The surface this minibinder covers combines an exposed strand edge with a neighbouring helix that carries both hydrophobic and charged side chains. It belongs to a PHP domain-containing protein from Bacillota.

Target sequence, possibly a single domain of the protein: MLCDYHVHTIYSDDSVYKMEDVIKDGIKKGINELCFTDHVDYGIKRDVDDPLGPVYLNGQPISNVDYPEYYKEYLYLKEKYKDQMTLKFGLEFGIQVHTIPKYEALFKQYPFDFIILSIHQVDDLEFWTGDYQKGRTEKEFEYP

Starting binder, 63 residues: SLNVSEFFAMLLEIIAQYARGAGISPEEALRALAREADGLRVPVRREGDEITVAIAPRDESQN

At the start, the binder's first helix lies against target Ile100, Glu104, Phe107 and Lys108, and its second helix covers target Val97 and Ile119. Its first strand pairs with the target backbone from Asp113 to Leu117. All structures and binding effects here are computed estimates that only experiments could confirm. Each mutant carries changes to the working design, meaning the best binder so far.

## Mutant 1

Is there any predicted binding penalty from p.Arg31Ile/p.Ala34Glu/p.Arg41Phe/p.Arg46Leu?

Yes, a large one. In the binder's first strand, Arg46 hydrogen-bonds to the backbone of target Phe112, whereas a leucine side chain can only lie against that residue. The binder shifts, and its loop residues Asp38 and Gly39 lose their hydrogen bonds to the target. Lost polar anchoring may explain the result, though no change is tested alone.

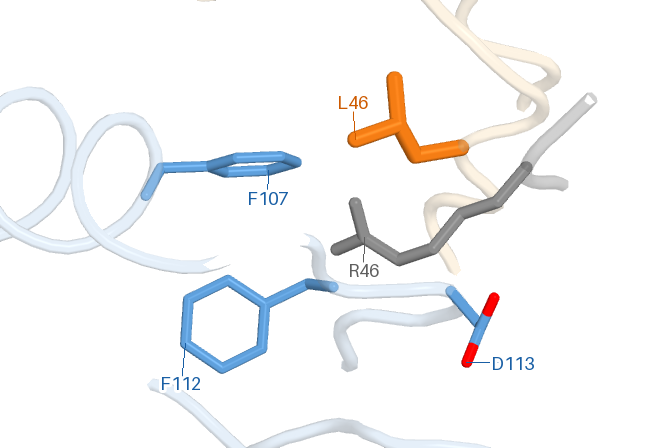
Position 46 with p.Arg46Leu near target Phe107, Phe112 and Asp113, the old binder overlaid on the new pose (old side chain gray, new orange, target blue). Only one of the repeated predictions is pictured each time, with dashes for its possible hydrogen bonds; some don't hold up in repeat predictions, and the text doesn't count them.

## Mutant 2

How would you describe the expected impact of p.Leu12Val/p.Leu30Pro/p.Ala34Ser on binding?

Strongly negative, most likely. Leu30, in the binder's second helix, touches target Ile95, Gln96, Val97 and Ile119. Proline keeps only the last two and may distort the helix. Binder Ser34 adds a hydrogen bond to the backbone of target Ile119, but binder Pro26 and Glu27 come away from target Val97.

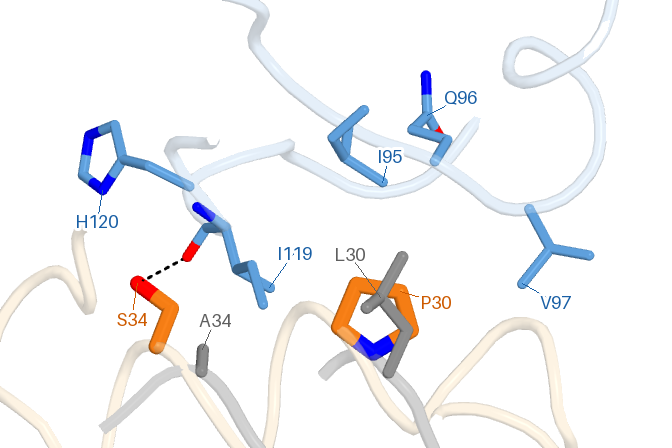
The changes p.Leu30Pro/p.Ala34Ser beside target Ile95, Val97 and Ile119.

## Mutant 3

Is p.Leu12Lys/p.Ile15Leu/p.Ala37Glu/p.Arg41Gln predicted to give a stronger or weaker binder than the working design?

Weaker. In the binder's first helix, Ile15 rests on target Val97, which leucine only grazes. Binder position 41 trades target Phe114 for Ile116, Ser118 and a hydrogen bond to Glu92. The pose shifts and binder Leu30 leaves target Ile95, so the new contacts seem not to repay the lost packing.

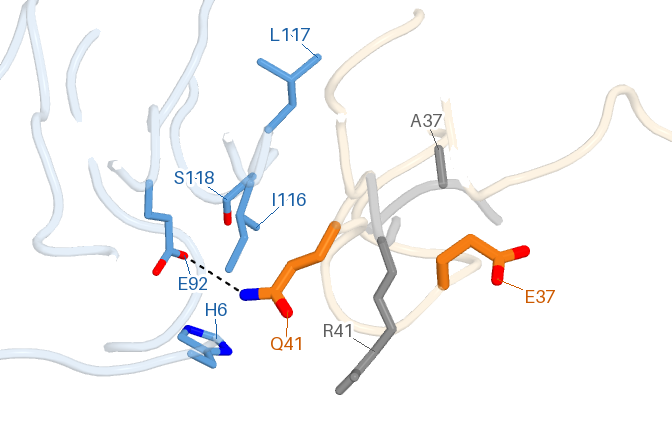
The changes p.Arg41Gln/p.Ala37Glu near target Glu92, Ile116 and Ser118, with the old binder overlaid on the new pose.

## Mutant 4

Does p.Ser5Val/p.Phe7Thr/p.Gln62Glu carry a computed binding penalty?

Yes, a heavy one, and the binder cannot be placed reliably. In its first helix, Ser5 normally hydrogen-bonds to target Glu104 and Lys108, and Phe7 covers target Leu117. Valine lacks the hydroxyl and threonine the ring, so either loss could matter.

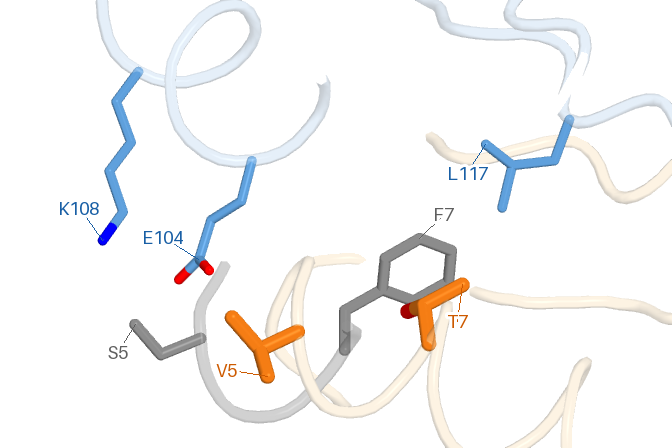
The changes p.Ser5Val/p.Phe7Thr with target Glu104, Lys108 and Leu117.

## Mutant 5

What is the modelled impact of p.Phe8His/p.Leu30Thr/p.Asp38Ser/p.Ile51Thr on binding?

Very negative, with no dependable structure to inspect. Binder Phe8 ordinarily sits against target Tyr103, Glu104 and Phe107, and binder Leu30 against the patch around target Val97. Smaller, more polar side chains probably suit these largely hydrophobic sites poorly.

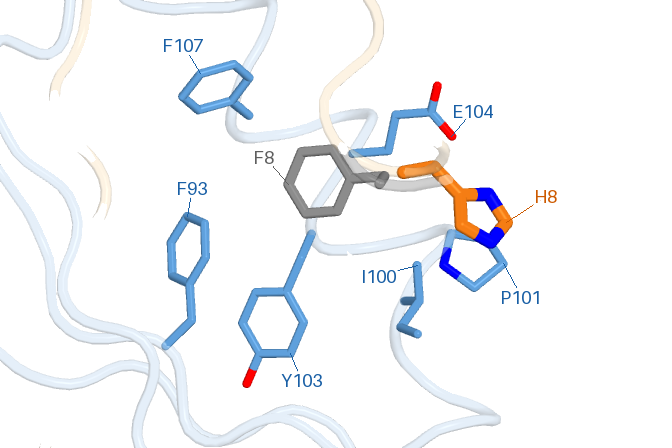
The change p.Phe8His with target Tyr103, Glu104 and Phe107.

## Mutant 6

Is binding expected to be stronger or weaker with p.Phe8Gly/p.Ile15Val/p.Leu30Met/p.Asp38Val?

Weaker, so the starting binder remains the working design. Glycine removes the ring at binder position 8, and binder Met30 leaves target Ile95, Gln96 and Val97. The pose shifts, bringing binder Phe7 onto target Phe93, Glu104 and Phe107, perhaps as a partial substitute for the missing ring.

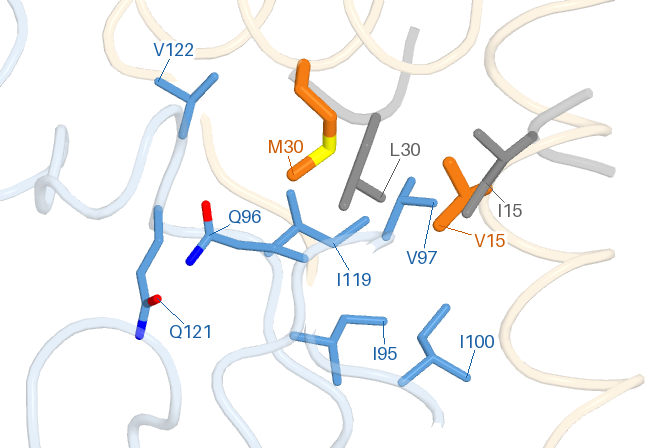
The changes p.Leu30Met/p.Ile15Val near target Ile95, Val97, Ile119 and Val122.

## Mutant 7

Any predicted binding penalty from p.Phe8Trp/p.Leu12Arg/p.Val42Ile/p.Arg58Glu?

None; it's a bonus, and this becomes the working design. Binder Trp8 keeps the phenylalanine's contacts and extends to target Phe93 and Ile100. Binder Arg12 still lies on target Ile100 while its charged tip forms a salt bridge with target Glu104.

The strand pairing also moves, with binder position 42 bonding to the backbone of target Leu117 instead of Ile115. Binder Glu58 makes no lasting contact. Broader aromatic packing and the salt bridge plausibly help, but their shares cannot be separated.

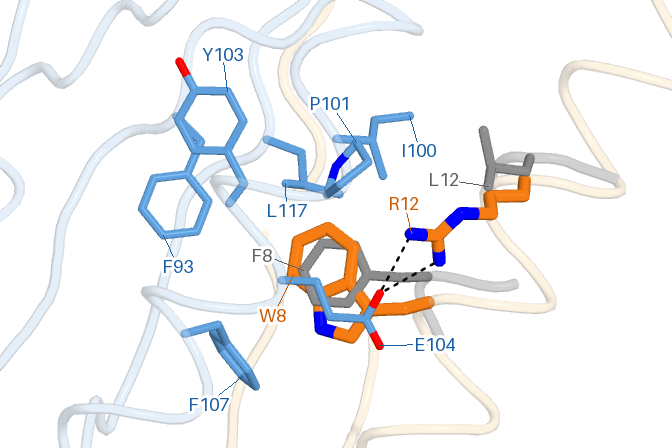
The changes p.Phe8Trp/p.Leu12Arg among target Phe93, Ile100, Glu104 and Phe107.

## Mutant 8

How is p.Leu30Val/p.Arg46Leu/p.Ser61Val expected to affect binding?

Very negatively. The shorter binder Val30 keeps target Val97 but loses Gln96 and Ile119. Binder Leu46 preserves main-chain pairing but gives up arginine's hydrogen bonds to the backbone of target Phe107, Tyr110 and Phe112. Both losses may contribute.

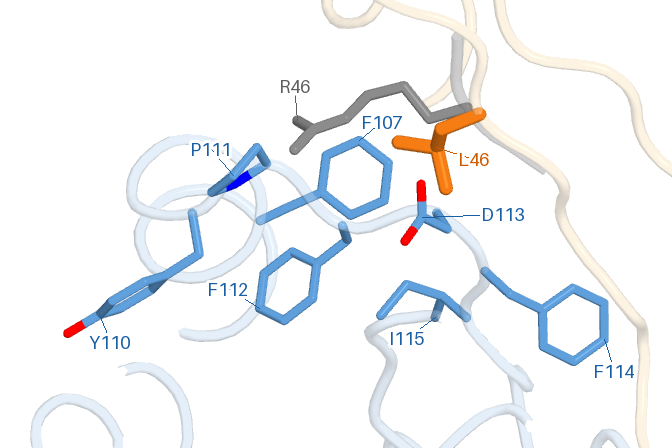
The change p.Arg46Leu beside target Phe107, Tyr110 and Phe112.

## Mutant 9

Is the p.Gly21Ala/p.Pro26Asp/p.Pro43Leu mutant a stronger or weaker binder than the working design?

Stronger, by prediction, and all three changes carry forward. The contacts explain little: binder position 26 still touches target Val97, position 43 still touches target Phe114, and position 21 stays off the interface. Alanine may steady the first helix, and removing proline may relax the strand, where binder Ile42 now packs against target Leu117.

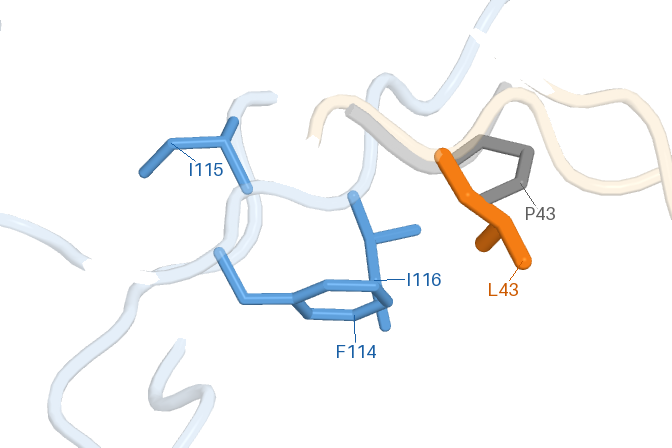
The change p.Pro43Leu beside target Phe114, Ile115 and Ile116.

## Mutant 10

Is a binding penalty computed for p.Ala34Ile/p.Arg35His/p.Arg41Gln/p.Arg46Lys?

Yes. Binder Lys46 keeps the positive charge yet loses the hydrogen bonds to the backbone of target Phe107 and Tyr110, suggesting that arginine's branched set of donors matters. Binder Ile34 still touches target Ile119, while binder Gln41 hydrogen-bonds to target Ser118 instead of His6. These changes may share the blame.

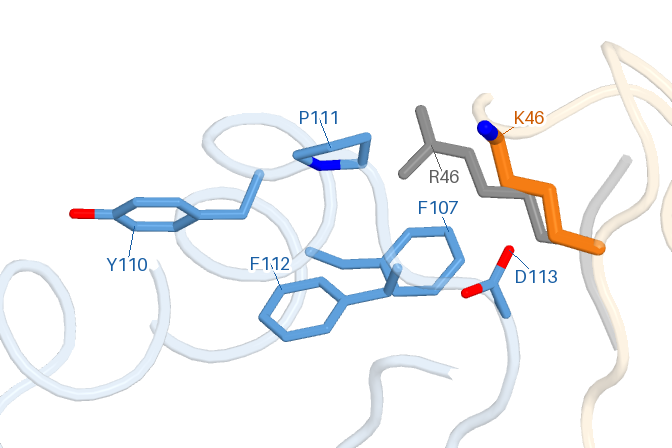
The change p.Arg46Lys near target Phe107, Tyr110 and Asp113.

## Mutant 11

How would you describe the predicted effect of p.Leu43Ile/p.Val44Ile/p.Arg45Glu on binding?

Strongly negative, for reasons the contacts leave unclear. All three binder strand positions keep their partners, and the isoleucines add target Ile116 and Phe107, although binder Arg12 leaves target Ile100. Crowding or the charge reversal near target Asp113 could be responsible.

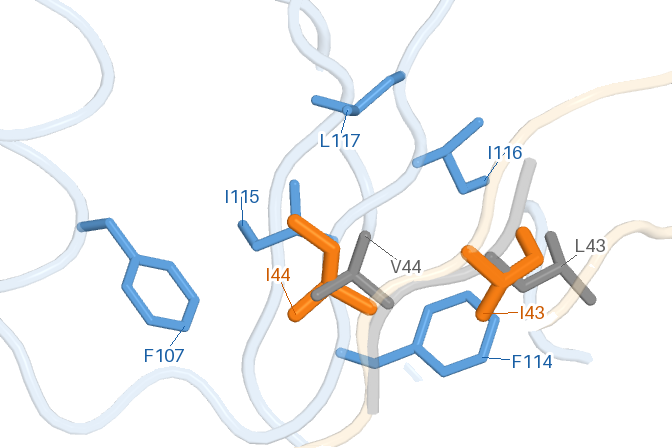
The changes p.Val44Ile/p.Leu43Ile with target Phe107 and Phe114 through Leu117.

## Mutant 12

Does p.Asn3Thr/p.Ser5Asp/p.Ile51Val make modelled binding stronger or weaker?

Stronger, and the working design takes all three. At binder position 5, a hydrogen bond to target Lys108 becomes a salt bridge, which may outweigh repulsion from nearby target Glu104. Val51, in the binder's second strand, stays on target Phe107, and binder Val44 now joins it. Binder Thr3 has no stable target partner.

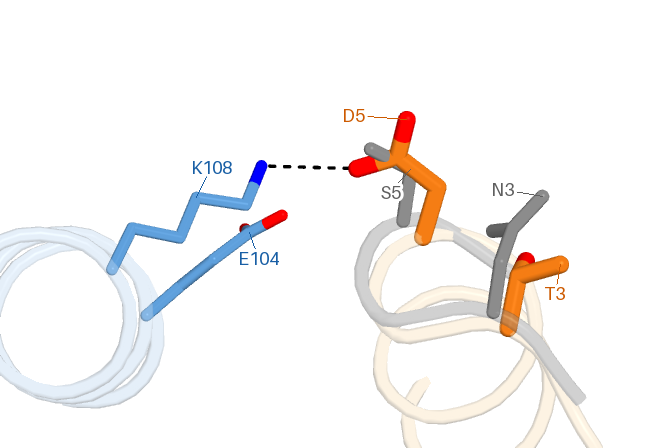
The changes p.Ser5Asp/p.Asn3Thr with target Glu104 and Lys108.

## Mutant 13

Any expected binding penalty from p.Val4Ile/p.Phe7Ile/p.Arg41Leu/p.Arg46Ala?

Yes, a severe one. Binder Ala46 cannot make arginine's side-chain hydrogen bonds to the target backbone. Binder Ile4 loses target Lys108, binder Leu41 loses target His6, and binder Trp8 slips off target Phe107. The result fits a need for arginine at position 46 without isolating it.

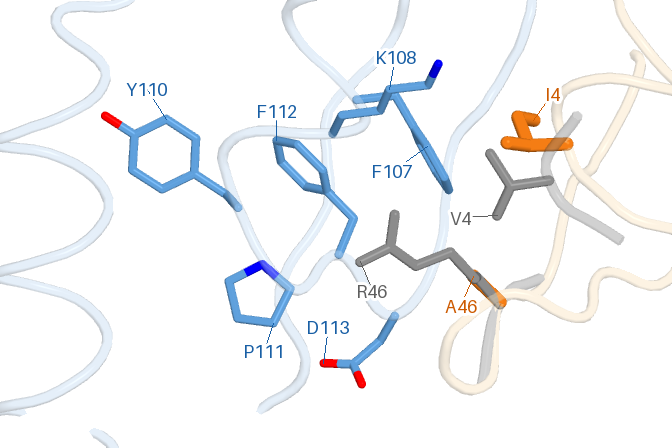
The changes p.Arg46Ala/p.Val4Ile near target Phe107, Lys108, Tyr110 and Phe112.

## Mutant 14

What impact on binding is computed for p.Leu40Tyr/p.Arg41Ile/p.Leu43Gln?

Negligible, most likely, so the working design stands. Binder Ile41 loses the hydrogen bond to target His6 but stays on target Ile116. Binder Gln43 still lies against target Phe114, and binder position 40 remains off the interface. That hydrogen bond appears dispensable.

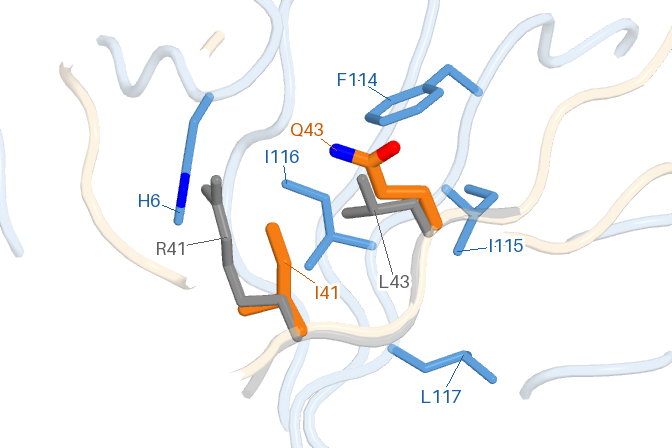
The changes p.Arg41Ile/p.Leu43Gln beside target His6, Phe114 and Ile116.

## Mutant 15

Is p.Trp8Arg/p.Ile15Trp/p.Leu33Trp/p.Leu43Tyr predicted to strengthen or weaken binding?

Weaken it greatly, leaving no trustworthy pose. Arginine puts a charge where binder Trp8 nestles among target Phe93, Ile100, Tyr103 and Phe107, probably a poor match. The three new aromatic side chains may also crowd the interface or the binder's own fold.

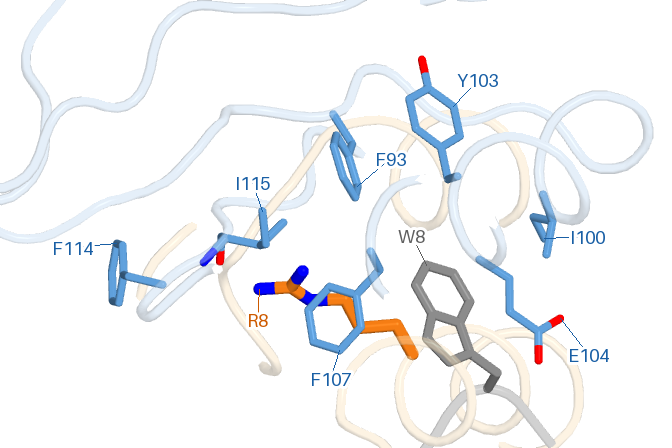
The change p.Trp8Arg, overlaid on the earlier design's pose, with target Phe93, Ile100, Tyr103 and Phe107.

## Mutant 16

Does p.Glu27Ala/p.Leu33Met/p.Arg41Glu bring a modelled binding penalty?

None, and no bonus either, so the changes are not kept. Binder Ala27 gives up hydrogen bonds to the backbone of target Val97 and His98. Binder Glu41 loses target His6 and approaches the like-charged Glu92, but stays on Ile116. Both positions seem tolerant, unless the effects cancel.

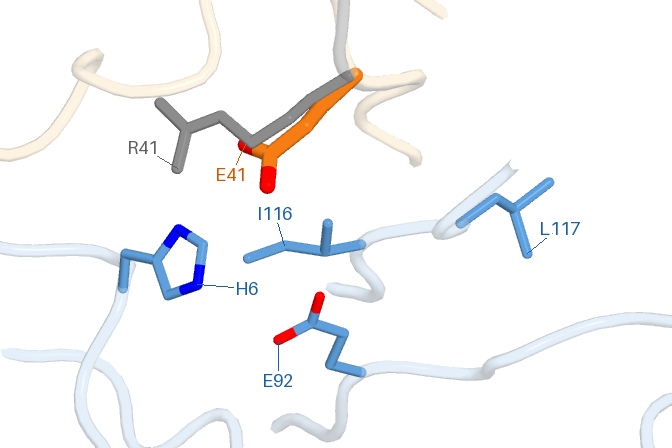
The change p.Arg41Glu near target His6, Glu92 and Ile116.

## Mutant 17

How would you describe the expected impact of p.Ile15Val/p.Ala34Ser/p.Leu43Asp on binding?

Negative, most likely. The shorter binder Val15 hardly reaches target Val97. Binder Ser34 and Asp43 keep their contacts with target Ile119 and Phe114, respectively, but set polar groups against hydrophobic side chains, which may be costly.

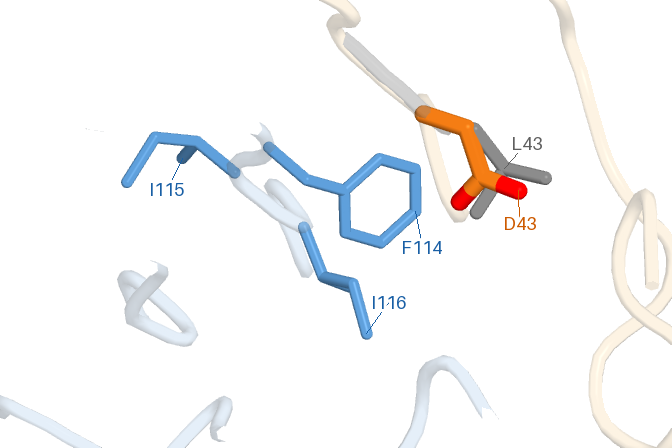
The change p.Leu43Asp beside target Phe114, Ile115 and Ile116.

## The resulting design

The best design overall is mutant 12, which also carries the changes of mutants 7 and 9. It is predicted to bind far better than the starting binder, with a confidently modelled interface.

Final sequence: SLTVDEFWAMLREIIAQYARAAGISDEEALRALAREADGLRILVRREGDEVTVAIAPEDESQN

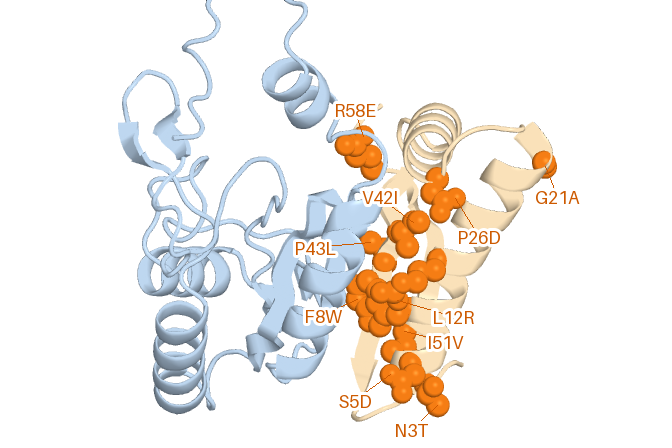
The whole final complex, with the target pale blue, the binder pale orange and side chains that differ from the start as orange spheres.

## What does this target want from a binder?

In the binder's first helix, the predictions favor a large aromatic side chain at position 8, with tryptophan spanning the patch from target Phe93 to Phe107. Complementary charges flank it: binder Asp5 for target Lys108, and binder Arg12 for target Glu104. Binder Ile15, Leu30 and a small Ala34 provide hydrophobic cover for target Val97 and Ile119.

They also favor a binder strand that pairs with the target backbone through positions 42, 44 and 46, with Arg46 donating side-chain hydrogen bonds to the backbone of target Phe107, Tyr110 and Phe112. Binder positions 27 and 41 look more forgiving, and position 43 accepts leucine or glutamine.

The changes to avoid are replacing binder Arg46, even with lysine, putting a tiny or polar residue at position 8, and substituting binder Ile15, Leu30 or Ala34. Every mutant combines several changes, so each of these preferences remains an inference.